User: What stands out at this site on the nuclear transport factor 2 family protein from Verrucomicrobium? The binder is a nanobody, numbered sequentially along its chain.
Target: MNATACEAPRPLPAHSPAELLANKYVAAMNSQNPDAVARCFDPDALVEDEHRRHTGTIQIHAWISEAFEKYHPMLDVRELTGGDGRITITGLVSGSFDGSPVMLQHQMEHDGWLITHLAIHPAE
Starting nanobody: QVQLQESGGGLVQAGGSLRLSCTYSGQGVIIYDVGWFRQAPGKERETVATIDLDDGSTQYADAVKGRFTISRDNAKDTVYLEMNSLKPEDTAVYYCASLYIDRDGILKKNWGQGTQVTVSS

Structure prediction before any mutation:
């Protein structure tokens, strides 16, 4: 089933818990507030970014604090899709890094309240 | 440490109302979110409603919008779920949960023990 997009993810329903969580995450990211970002995550959540794994609140907070300090990223959301406990945010990320701006996907698993797993990778 | 205690569950006929309470306690901690979740037999736990204790914003599952209301009473350290126009499909164990920062600045999550809501036809 890998690489088959046999069913494209659907747009998130308006005002669903998933859409609200996605919007909370995007607002937190664009506020440059590491505490706000960390509060979107389950305390035992996993973040995978740049082939590194960050597990739990302390590592996730450190991850995003460092990213904010070094890159000042801003996420311009182009598409919100998901279903069955998954969210995909496809958006253009700009910031202080080579290759800015870049289209990234933030792929999430969640429990309807908190993000439990986030993987960030290029769109394509 | 945060302790959560649910109350207010019970048996009610369809179309009836119940009010669930979640009393939270935790000295020297900051509680950010409280939510109500439910799990029916053979189903996965699902979000019902959440409230952000900093700004009061609320979120509801589509299945309960217009029928359920989440609210808080800061003086009593209590979050309520008012459930109106109850349907048999609302039958579940209802859990409250909190997201909080402990004295060491570490984010934690805690769950209550659950309270049964049964809606008969």
């Amino acid at each position: 089933m890998n690489a088959t997009a046999c069913e494209a993810p659907r747009p998130l329903p308006a005002h669903s818990p998933a859409e609200l969580l996605a919007n909370k995450y995007v607002a937190a990211m664009n506020s440059q507030n590491p505490d706000a970002v960390a509060r979107c995550f389950d305390p035992d959540a996993l973040v995978e970014d740049e082939h590194r794994r960050h597990t739990g609140t302390i590592q996730i907070h450190a991850w995003i604090s460092e990213a904010f300090e070094k890159y000042h990223p801003m996420l311009d959301v182009r598409e919100l899709t998901g279903g069955d406990g998954r969210i995909t945010i496809t958006g253009l990320v700009s910031g202080s890094f080579d290759g800015s701006p870049v289209m990234l996907q933030h792929q999430m698993e969640h429990d309807g309240w908190l993000i439990t797993h986030l993987a960030i990778h290029p769109a394509e | 440490q945060v302790q959560l205690q649910e109350s207010g569950g019970g048996l009610v006929q369809a179309g009836g109302s119940l009010r669930l309470s979640c009393t939270y306690s935790g000295q020297g901690v900051i509680i950010y979110d409280v939510g109500w979740f439910r799990q029916a037999p053979g189903k996965e736990r699902e979000t019902v409603a959440t409230i952000d204790l900093d700004d009061g914003s609320t979120q509801y599952a589509d299945a309960v919008k217009g029928r359920f209301t989440i609210s808080r009473d800061n003086a009593k350290d209590t979050v309520y779920l008012e459930m109106n126009s109850l349907k048999p499909e609302d039958t579940a164990v209802y859990y409250c949960a909190s997201l909080y920062i402990d004295r060491d600045g570490i984010l934690k999550k805690n769950w209550g023990q659950g309270t049964q809501v049964t809606v008969s036809s």

Expert: A loop tryptophan, the target's W113, which binder residues from CDR1, CDR2, CDR3 and the framework surround. The target's helices add the positively charged K24 and R39. Every structure and binding outcome here is computed, and none comes from measurement.

User: The binder's L107, in CDR3, rests against target R39 and T57. Is L107->A likely to make the binder stickier?

Expert: Yes, likely stickier. Alanine keeps the T57 contact and gives up R39, suggesting that leucine is bulkier than this spot needs. This mutant becomes the baseline.

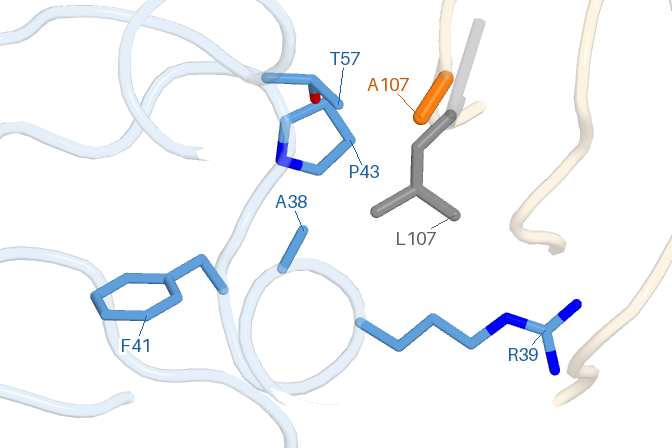
L107->A beside target R39 and T57, with the old side chain gray, the new one orange and target residues blue. Only one of the repeated predictions is pictured each time, with dashes for its possible hydrogen bonds; some don't hold up in repeat predictions, and the text doesn't count them.

User: Binder T50, in CDR2, lies against target W113. Is it true that T50->Y would leave binding unaffected?

Expert: Yes, essentially unaffected in the prediction. Tyrosine also meets W113, but its ring brings no apparent benefit. T50 stays.

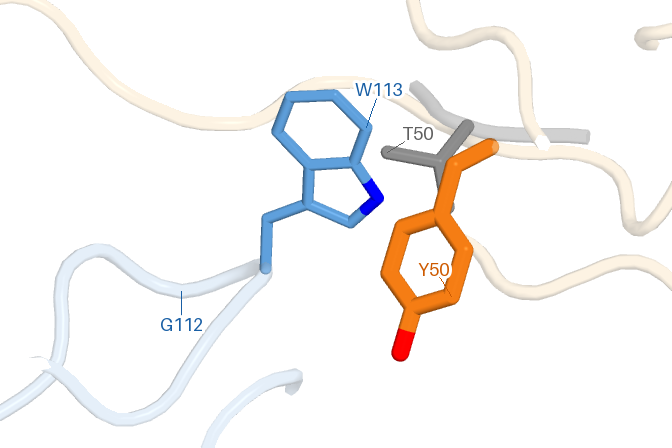
T50->Y beside target G112 and W113.

User: Binder D52, in CDR2, has no consistent target contact. Tell me whether D52->W affects binding.

Expert: It seems to: predicted binding weakens. Tryptophan lies against target K24 and R39, while binder T47 gains a hydrogen bond to target G112's backbone and binder K109 a salt bridge with target D111. These gains don't explain the decline. D52 stays.

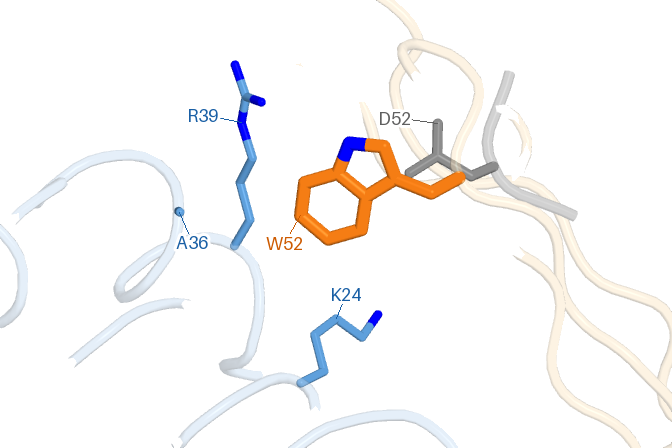
D52->W beside target K24, A36 and R39.

User: Binder D33, in CDR1, touches and hydrogen-bonds to target W113. Is D33->L likely to make the binder stickier?

Expert: No, likely much less sticky. Leucine still touches W113 but cannot accept a hydrogen bond, which probably accounts for the drop. Binder T47 also loses its packing against target G112, and binder K109 against W113.

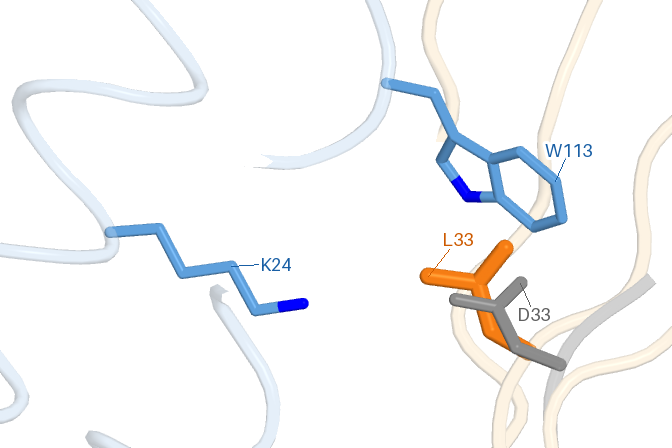
D33->L beside target K24 and W113.

User: Binder A97, in CDR3, sits against target W113. Is it true that A97->R would leave binding unaffected?

Expert: No, predicted binding drops sharply. The complex has no reliable modelled arrangement, so new contacts can't be read. A long, charged side chain plausibly cannot fit where a methyl group meets the ring.

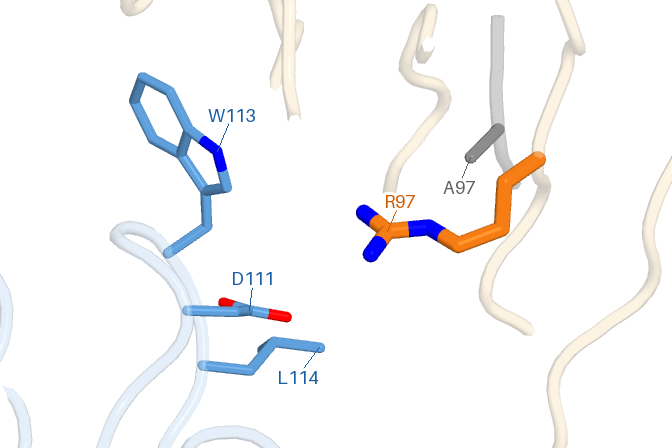
A97->R beside target D111, W113 and L114.

User: Binder L99, in CDR3, contacts target P43, W113 and L114. Tell me whether L99->A affects binding.

Expert: It seems to: predicted binding weakens greatly. Alanine reaches only W113, probably leaving this hydrophobic patch underfilled. Polar links gained from binder T47 and K109 to target G112 and D111 don't compensate.

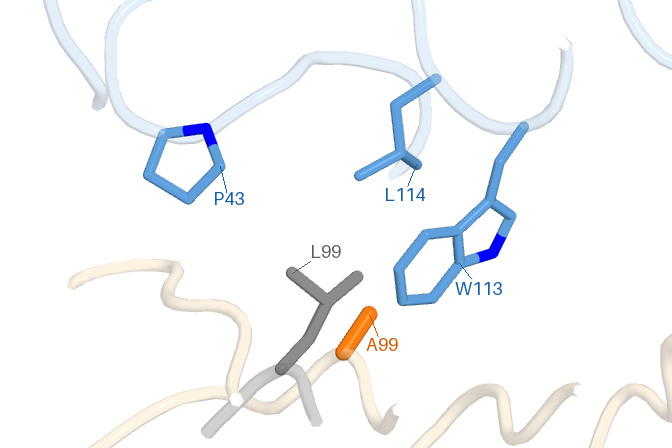
L99->A beside target P43, W113 and L114.

User: Binder K108, in CDR3, only grazes target P43. Is K108->R likely to make the binder stickier?

Expert: No, likely unchanged. Arginine keeps the charge and stays equally peripheral, though binder A107 picks up contact with P43. K108 stays.

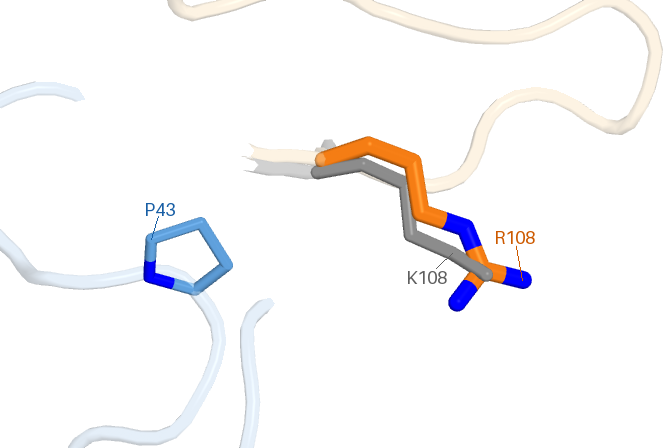
K108->R beside target P43.

User: Binder A107 rests on target T57. Is it true that A107->V would leave binding unaffected?

Expert: No, binding is predicted to drop. Valine adds contact with target A38, while binder T47 loses its packing against target G112. As with leucine, branched bulk here may nudge the binder out of position.

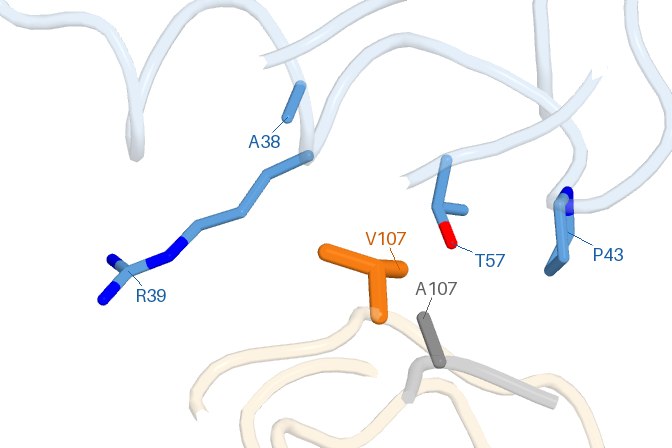
A107->V beside target A38, R39, P43 and T57.

User: Back to binder D33, with its packing and hydrogen bond to target W113. Tell me whether D33->S affects binding.

Expert: It seems to: predicted binding improves. Serine preserves both interactions, although binder T47's packing against target G112 goes. Taken with the leucine mutant, this suggests the hydrogen bond matters, and that a small neutral group supplies it with less cost for burial than a charged one. S33 joins A107 in the baseline.

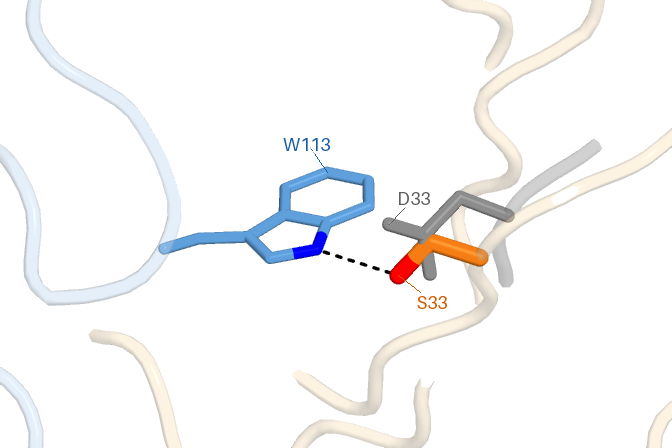
D33->S beside target W113.

User: Binder A97 lies against target W113. Is A97->Y likely to make the binder stickier?

Expert: No, likely far less sticky. Again no trustworthy arrangement emerges. Since arginine and tyrosine differ chemically but are both large, lack of room is the simplest inference.

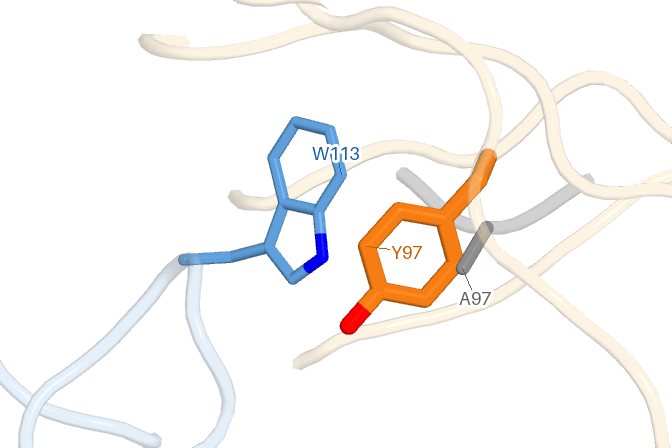
A97->Y beside target W113.

User: Binder T50 also meets target W113. Is it true that T50->L would leave binding unaffected?

Expert: No, modelled binding falls steeply. Leucine still touches W113, but binder T47 loses a hydrogen bond to target D111's backbone. Size alone is an unlikely cause, since tyrosine is tolerated on the earlier baseline. Shape, or the hydroxyl that threonine and tyrosine share, may matter.

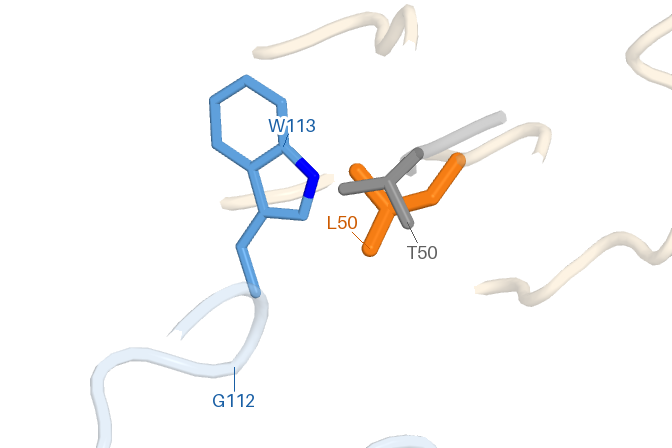
T50->L beside target G112 and W113.

User: Binder D54, in CDR2, forms a salt bridge with target R39. Tell me whether D54->E affects binding.

Expert: It doesn't appear to in the prediction. The longer glutamate only brushes R39, so that salt bridge seems dispensable. D54 stays.

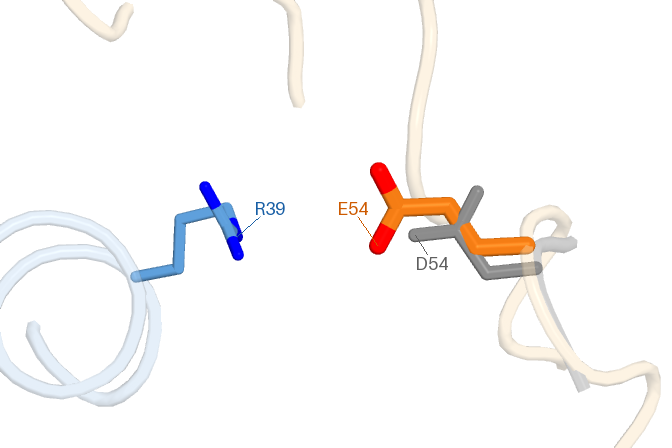
D54->E beside target R39.

User: Binder S98, in CDR3, has only slight contact with target W113. Is S98->N likely to make the binder stickier?

Expert: No, likely unchanged. Asparagine hardly reaches W113 either, so this side chain probably contributes little. S98 stays.

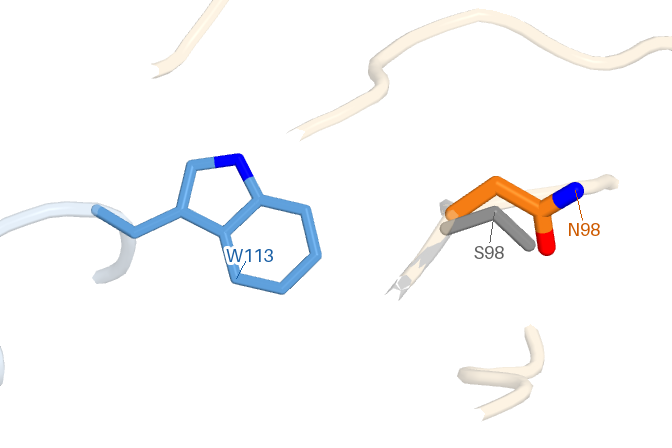
S98->N beside target W113.

User: Binder Y32, in CDR1, leans on target R39. Is it true that Y32->K would leave binding unaffected?

Expert: No, binding is expected to drop heavily. Lysine still touches R39 but puts positive charge beside positive charge, and binder D54's salt bridge with R39 disappears. Repulsion and loss of the ring, a good partner for arginine, could both contribute.

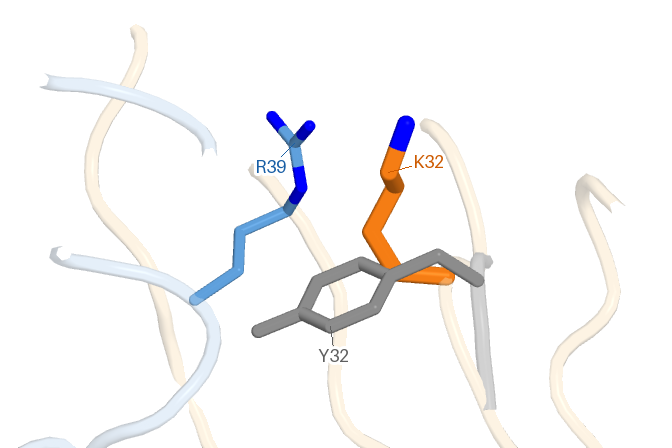
Y32->K beside target R39.

User: In the current baseline, binder D52 forms a salt bridge with target K24. Tell me whether D52->W affects binding here.

Expert: It seems to: predicted binding improves. Tryptophan settles against target K24, W113 and L114. Binder D55 takes over the K24 salt bridge and binder T47 regains packing against target G112, while binder D54 loses its bridge to target R39.

The earlier D52->W mutant differs from this one only in having aspartate at binder position 33. The smaller serine may let the new ring reach W113 and L114, so a mutation's value can depend on its neighbors. W52 enters the baseline.

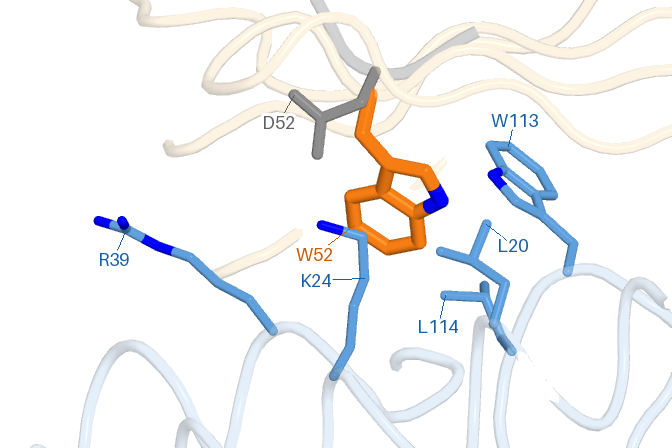
D52->W beside target L20, K24, R39, W113 and L114.

User: Binder Y32 rests against target R39. Is Y32->G likely to make the binder stickier?

Expert: No, likely much less sticky. Glycine keeps no lasting target contact and may loosen CDR1. This mutation adds no charge, so together with the lysine mutant it points to the value of the ring itself.

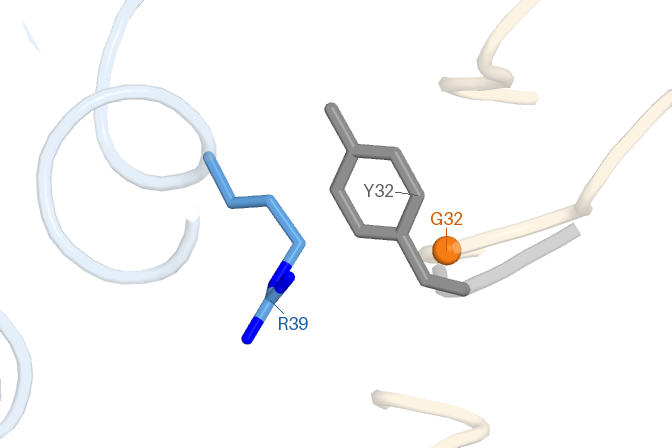
Y32->G beside target R39.

User: Binder A107 touches target T57 and makes a backbone hydrogen bond to it. Is it true that A107->P would leave binding unaffected?

Expert: Yes, essentially unaffected, as modelled. Proline, which has no backbone NH, loses the hydrogen bond but keeps the packing. Its compact ring may fit better than branched side chains, or offset the loss by stiffening the loop. A107 stays.

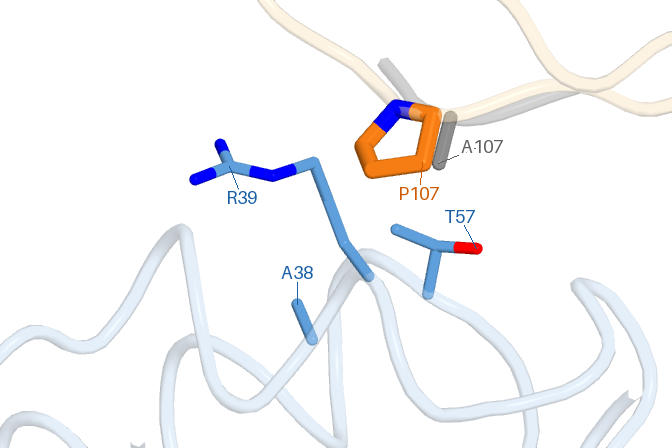
A107->P beside target A38, R39 and T57.

User: Which design comes out best overall, and what does this target want from a binder?

Expert: The best carries L107->A, D33->S and D52->W. It is predicted to bind far better than the starting nanobody, with a confidently modelled interface.
Final nanobody: QVQLQESGGGLVQAGGSLRLSCTYSGQGVIIYSVGWFRQAPGKERETVATIWLDDGSTQYADAVKGRFTISRDNAKDTVYLEMNSLKPEDTAVYYCASLYIDRDGIAKKNWGQGTQVTVSS

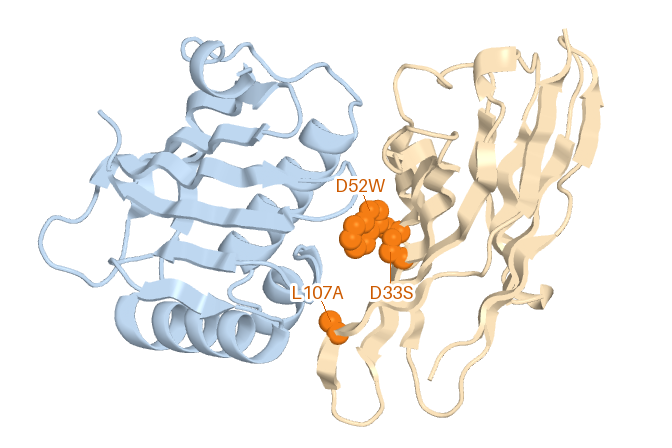
The whole final complex, with the target pale blue, the binder pale orange and side chains that differ from the start as orange spheres.

The predictions favor a close-fitting enclosure for target W113. On the binder, that means a small hydrogen-bonding serine at 33, a tiny alanine at 97, a hydrophobic leucine at 99 and threonine at 50, where tyrosine is also tolerated. Tryptophan at 52 helps when serine occupies 33. Binder F37 and K109 complete the enclosure, though neither is varied.

Farther out, they favor an aromatic ring at binder position 32 against target R39, and a compact residue at 107 against target T57. The final model also pairs binder D55 with target K24 and binder K109 with target D42, while conservative changes at binder positions 54, 98 and 108 make little difference.

On the binder, the predictions argue against large side chains at 97, leucine at 33 or 50, shrinking 99, branched bulk at 107, and lysine or glycine at 32.